The target was a DUF4333 domain-containing protein from Leucobacter chromiiresistens.

Target sequence: MVGCSNSGPTEIKPADLETKVAALLKTEWKPEVTCPDAIKVEEGASTACSFVRNDGEAKDVKFPLDVVIVSVGDDGEPRFDVEIGYPDQG

Starting minibinder sequence: QLRKYDFEPTKVTRDKNGRITRAEFRSKDGKLTATVEIDDKNGILTIIFEDPYGYIRVHQISARVSSVAELLRLVKEYAKRQRAFARYLQ

In silico complex, binder last:
């Protein structure tokens, strides 16, 4: 109850992170993002996720997706960089 | 010489009030596309780069930008970070 609540959450839980990352992607991809781990709300924090596009031929293909927090705004909201790599050798 | 970081607009989408909500760009060497999604209410831009093989890099940026020329400058600035694509592809 006495928690040192600093104007925002100290971490983002996996399900919330999945939602936030999916919102960064093109809606026409019908993105599904899976993030097994939480991420700390701090600059430089990173975690590994995966990504599936449901808009075409690669519906069963998982792409590696890395998330990095590059800044935390005045409102406590993180700003993300996301990198989605190749699913196999191209 | 920055030819590989030169882009040109290919599509601009506006809302009913004429404000840009999305802008699409292609690099002049044809190897990259960039899509900017604009959430003007929250002051957030999302830049999405794709290469021809499905590599994706997303940058979430706190900024308010409302002209194609300014969006193009941001796209060029963030495209310089695309040298990291080559490292992740190896």
């Amino acid at each position: 109850m006495v928690g040192c609540s600093n104007s925002g959450p100290t971490e983002i839980k996996p399900a919330d992170l999945e939602t936030k990352v999916a919102a960064l992607l093109k809606t026409e991809w019908k993105p599904e993002v899976t993030c097994p781990d939480a991420i700390k709300v701090e600059e430089g924090a990173s975690t590994a996720c995966s990504f599936v596009r449901n808009d075409g031929e690669a519906k069963d293909v998982k792409f590696p997706l890395d998330v990095v927090i590059v800044s935390v705004g005045d409102d406590g909201e993180p700003r993300f960089d996301v990198e989605i790599g190749y699913p196999d050798q191209g | 010489q920055l030819r590989k970081y030169d882009f040109e607009p290919t599509k601009v989408t506006r809302d009913k009030n004429g404000r840009i909500t999305r802008a699409e760009f292609r690099s002049k060497d044809g190897k990259l596309t960039a899509t900017v999604e604009i959430d003007d209410k929250n002051g957030i831009l999302t830049i999405i780069f794709e290469d021809p093989y499905g590599y994706i890099r997303v940058h979430q940026i706190s900024a308010r930008v409302s002209s194609v020329a300014e969006l193009l400058r941001l796209v060029k600035e963030y495209a310089k970070r695309q040298r990291a694509f080559a490292r992740y592809l190896q």

Every structure and every effect on binding described here came from computation, not from experiment.

The first round combined D51F, I56W and V58I in the binder and was strongly disfavored by the calculation. No reliable binding mode emerged. In the starting design, D51 hydrogen-bonded to target Y86, while I56 and V58, on the binder's fifth strand, paired through their backbones with target I84 and V82. Larger side chains may have crowded this strand pairing, although the effects of the mutations could not be separated.

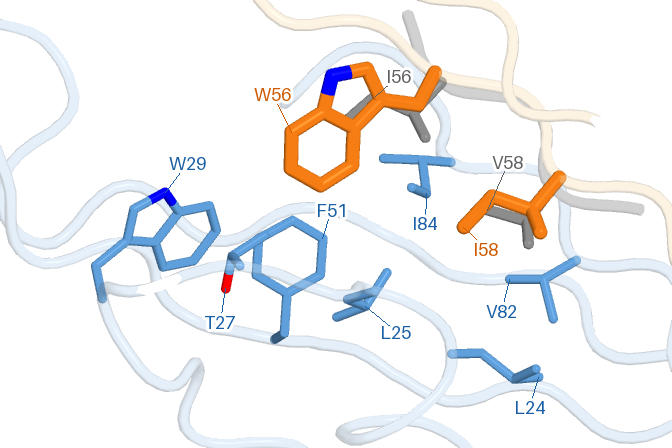
I56W and V58I near target W29, V82 and I84, with old side chains in gray, new ones in orange and target residues in blue. Throughout, dashed lines are the polar contacts of just the one model drawn; some don't hold up in repeat predictions, and the text doesn't count them.

With E37D, I56M and R81E, predicted binding fell sharply. M56 still touched target I84, but traded target W29 for L25 and lost the backbone pairing. The binder settled in a different position, with its R22 and T35 no longer engaging target E28 and K26. Since binder positions 37 and 81 had made little or no contact, the methionine was the likeliest cause, though it was not tested alone.

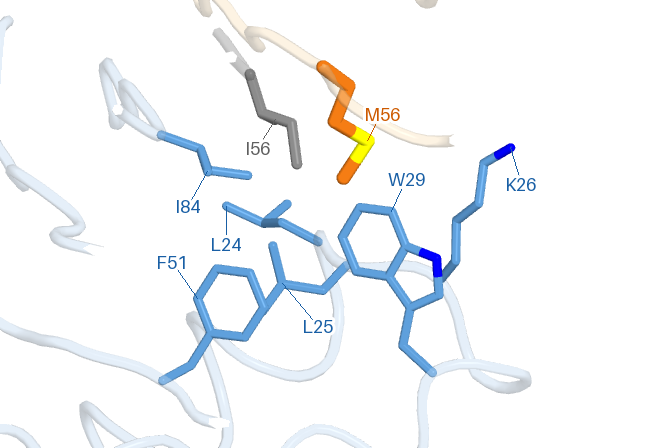
I56M with target L25, W29 and I84.

S62D, on the fifth strand, was predicted to stabilize the complex. The serine had hydrogen-bonded to target R79; the aspartate lay against that arginine and formed a salt bridge. Matching its positive charge evidently outweighed the loss of contact between binder H59 and target D81. This variant became the parent.

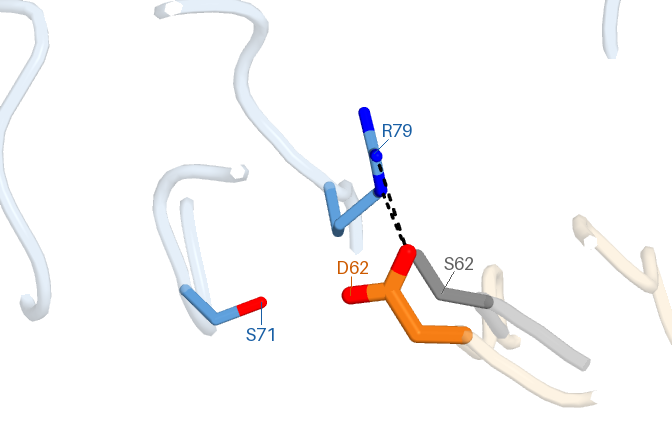
S62D beside target S71 and R79.

The next round made E50G, R57N and Q60M, which together were expected to reduce affinity greatly. The variant could not be placed on the target with confidence. In the parent, E50 formed a salt bridge with target K26 and touched W29, R57 formed one with target D81, and Q60 lay against target L24, R79 and F80, hydrogen-bonding to the F80 backbone. Both charges and the glutamine's amide went at once, so any of these losses could have mattered.

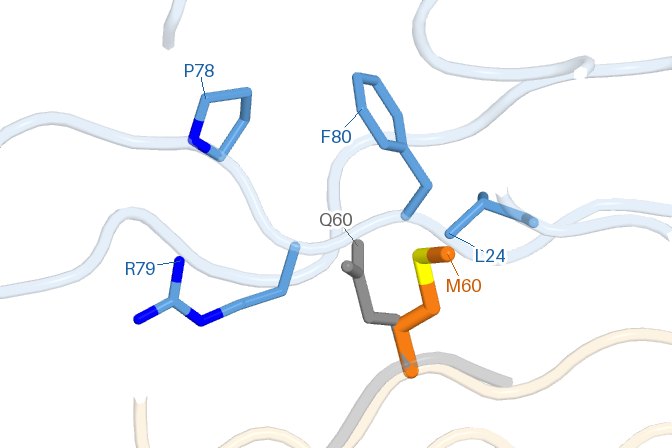
Q60M, overlaid on the parent's pose, with target L24, R79 and F80.

Predicted binding improved with E8R, E77R and Q82N. These binder positions lie in the first strand, the helix and a loop, and none had a persistent contact with the target before or after. Binder E50 gave up its salt bridge to target K26 and in this design paired with target R53. The contacts did not explain the gain, but the mutations were carried forward with S62D as the new parent.

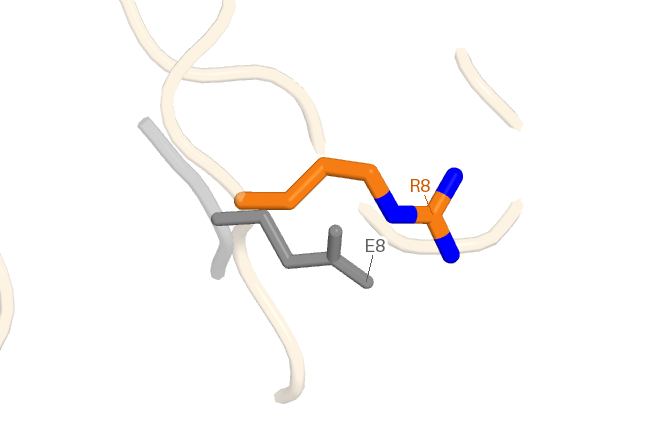
E8R, with no target residue near enough to be drawn.

Y53R, Q60P and D62F were then introduced, and the calculation went heavily against them. No dependable complex was obtained. Binder Y53 had rested against target Y86 from a loop, and D62 had supplied the charge partner for target R79. Proline also lacks the backbone NH that a strand uses for pairing, so at position 60 it plausibly disrupted the link to target F80.

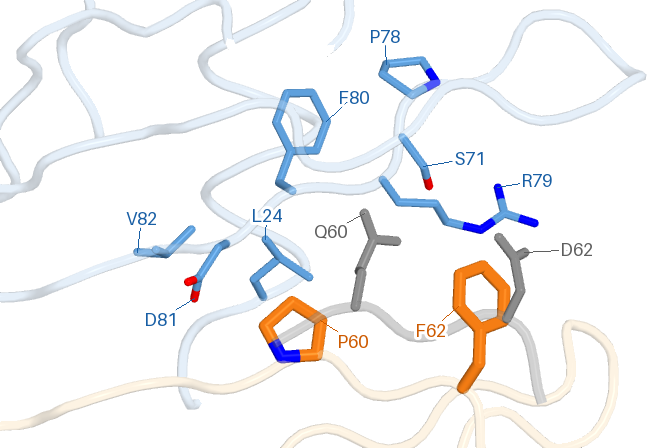
Q60P and D62F near target S71, R79 and F80.

The combination of R22I, E50Y and H59Y was predicted to destabilize the complex severely. I22 could not keep the arginine's salt bridge to target E28, and Y50 left target W29 and R53 behind. Y59 merely leaned on target D81, where the histidine had made a hydrogen bond. New salt bridges from binder E37 to target K26 and from binder R57 to target E83 apparently did not compensate.

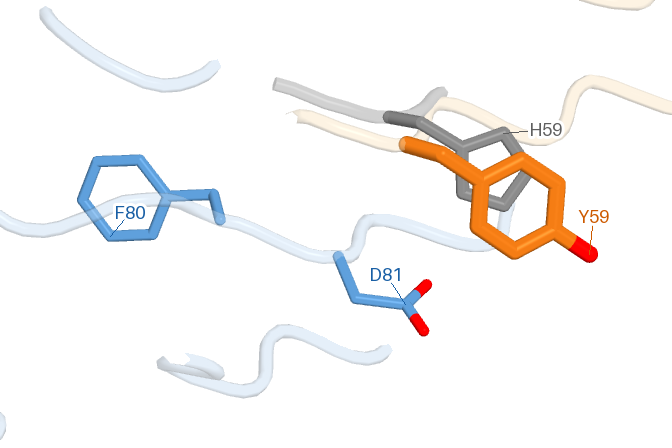
H59Y beside target F80 and D81.

E50Q alone caused a large drop in predicted binding. From the binder's fourth strand, the glutamate had lain against target W29 and paired with target R53, whereas the glutamine only grazed target K26. Binder T35 lost its hold on K26 as well. Because the two side chains are nearly the same size, the result pointed to the negative charge as the important feature.

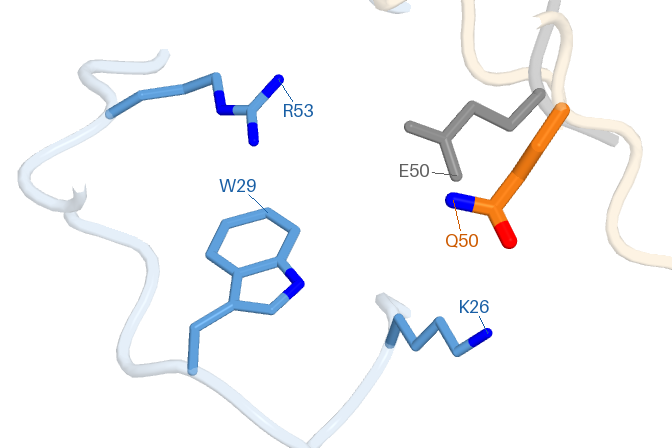
E50Q among target K26, W29 and R53.

R22I, E50D and R57E together were expected to weaken affinity substantially. The binder moved on the target, and the salt bridge to target E28 was again lost. D50 kept the charge but only brushed target T27, suggesting that the glutamate's length might matter too. E57 replaced the salt bridge to target D81 with an acid close to target E83, a probable source of repulsion.

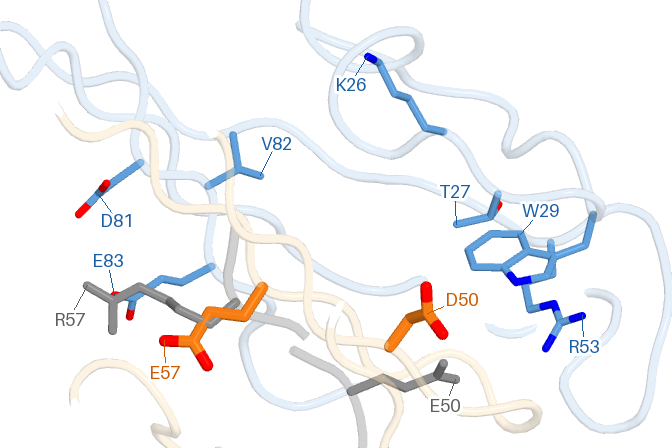
R57E and E50D with target T27, W29, R53, D81 and E83.

R57K left predicted binding essentially unchanged. The lysine still lay along target E83 and now formed its salt bridge there instead of with target D81. With acids on both sides, this position seemed able to use either long, basic side chain. The parent kept its arginine.

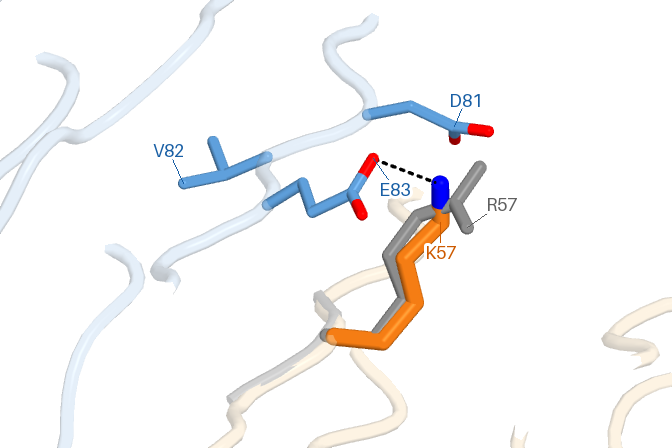
R57K beside target D81, V82 and E83.

G54K, at the start of the fifth strand, was strongly disfavored. The glycine had only skimmed target F63, I84 and G85, while the lysine brought a positive charge close to target R53, the partner of binder E50. Repulsion was a reasonable explanation, perhaps compounded by losing a backbone conformation that suits glycine.

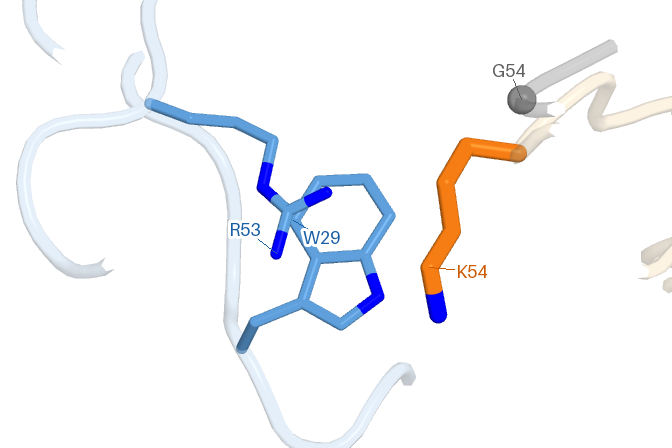
G54K near target W29 and R53.

Predicted binding was reduced by I44G. The isoleucine, on the fourth strand, had rested against target R79, and the glycine made no lasting contact. Nothing else changed at the interface, which suggested that covering the arginine with a nonpolar side chain was useful, though glycine may also have loosened the strand.

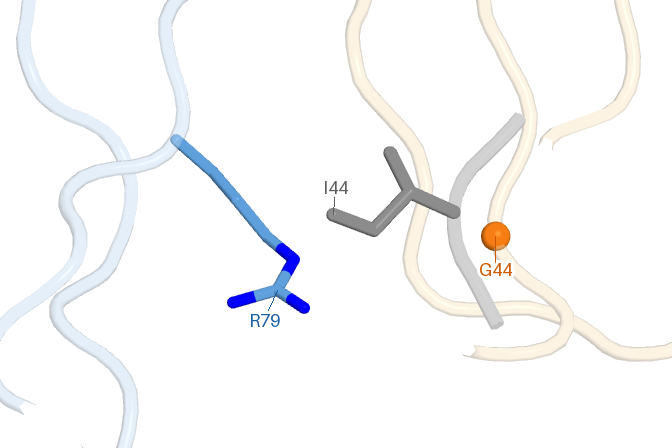
I44G beside target R79.

A round with I48T, V58L and Q60N was predicted to destabilize the complex markedly. The smaller, polar T48 no longer reached target L25 and W29. L58 kept its pairing with target V82 and added contact with target L24. N60 retained the backbone pairing with target F80, but lost both the other hydrogen bond to that backbone and the contact with target R79. The shortened side chains at 48 and 60 therefore looked more suspect than the leucine.

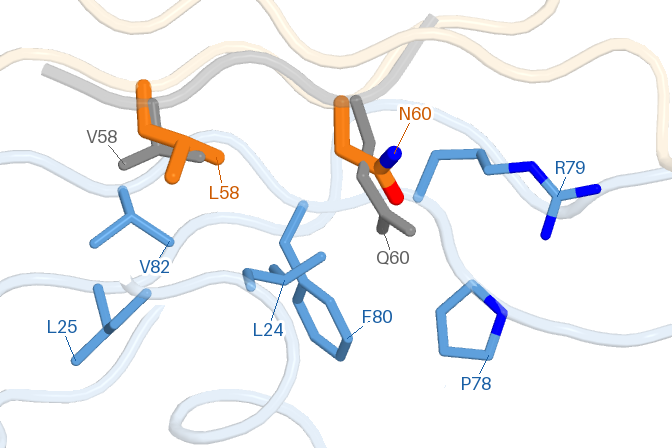
Q60N and V58L with target L24, R79, F80 and V82.

T35A, I44F and I48L together made no appreciable difference to expected affinity. A35 gave up the hydrogen bond to target K26, but F44 still covered target R79, and L48 touched target L25, K26 and W29. Binder E50 also regained a salt bridge with K26. Positions 44 and 48 thus appeared to accept other hydrophobic residues, and the threonine seemed dispensable in this setting, although gains and losses could have canceled. The parent was retained.

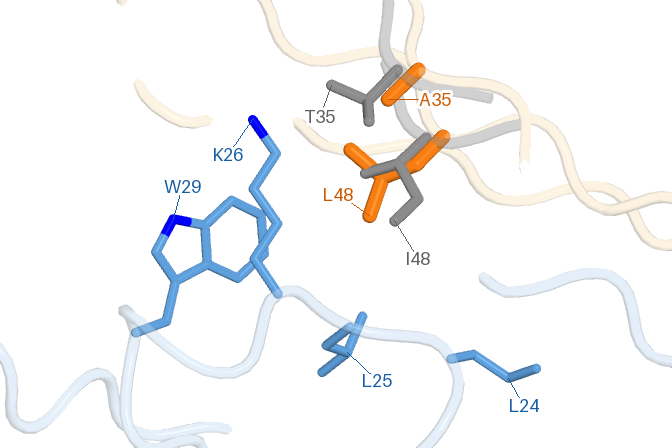
I48L and T35A near target L25, K26 and W29.

I44K, R57G and H59I lowered predicted binding by a wide margin. K44 set a positive charge beside target R79, G57 removed the salt bridge to target D81, and I59 touched D81 without hydrogen-bonding to it. Binder E50 switched from target R53 to K26, and binder R83 gained salt bridges to target D66 and E83. Each mutation made a poorer electrostatic or polar match to the target strand, which probably outweighed those gains.

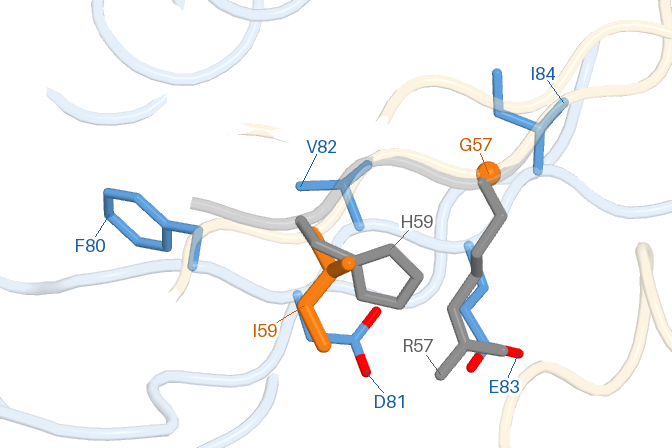
R57G and H59I along target D81, V82 and E83.

The calculation strongly disfavored E50Q, Y55H and Q60N in combination. It produced no trustworthy binding mode. In the parent, Y55 hydrogen-bonded to target E83 and covered target G85 and Y86, while Q60 secured the pairing at target F80. Since E50Q had been very costly by itself, the result said little about the other two mutations.

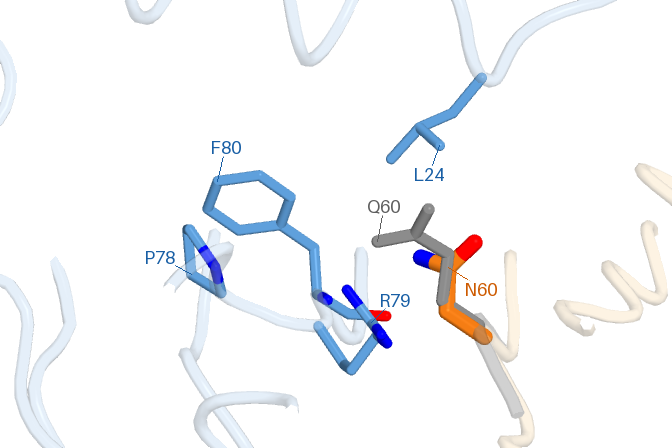
Q60N, overlaid on the parent's pose, with target L24, R79 and F80.

The best design overall carried E8R, S62D, E77R and Q82N. Its predicted binding was much better than that of the starting design, and its interface was modelled with confidence.

Final minibinder sequence: QLRKYDFRPTKVTRDKNGRITRAEFRSKDGKLTATVEIDDKNGILTIIFEDPYGYIRVHQIDARVSSVAELLRLVKRYAKRNRAFARYLQ

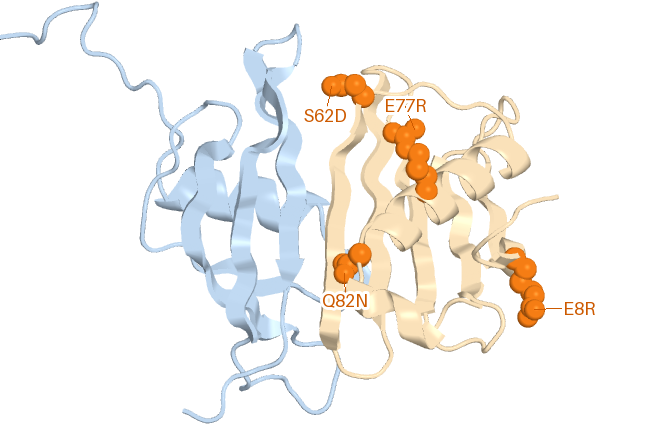
The final complex, with the target in pale blue, the binder in pale orange and the side chains that differ from the start as orange spheres.

Overall, the predictions favored a binder strand running along target F80, V82 and I84, paired through the backbones of binder Q60, V58 and I56. Their side chains also reached target L24, W29 and F51. Every variant that altered them fared badly, always alongside other mutations, so keeping them was the cautious choice. Beside that strand, the calculation favored hydrophobic side chains at binder position 48, against target L25 and W29, and at position 44, over target R79. Binder Y53 and Y55 lay against target Y86, and binder R22 paired with target E28, though none of these was tested singly.

The clearest predicted preferences concerned charge: aspartate at binder position 62 for target R79, glutamate at 50 for target R53 and W29, and arginine or lysine at 57 for target D81 and E83. The predictions argued against neutralizing E50, putting lysine in place of G54 or stripping the side chain from position 44. Less directly, they also discouraged a basic residue at 44, an acid at 57, a small polar residue at 48 and proline within the paired strand.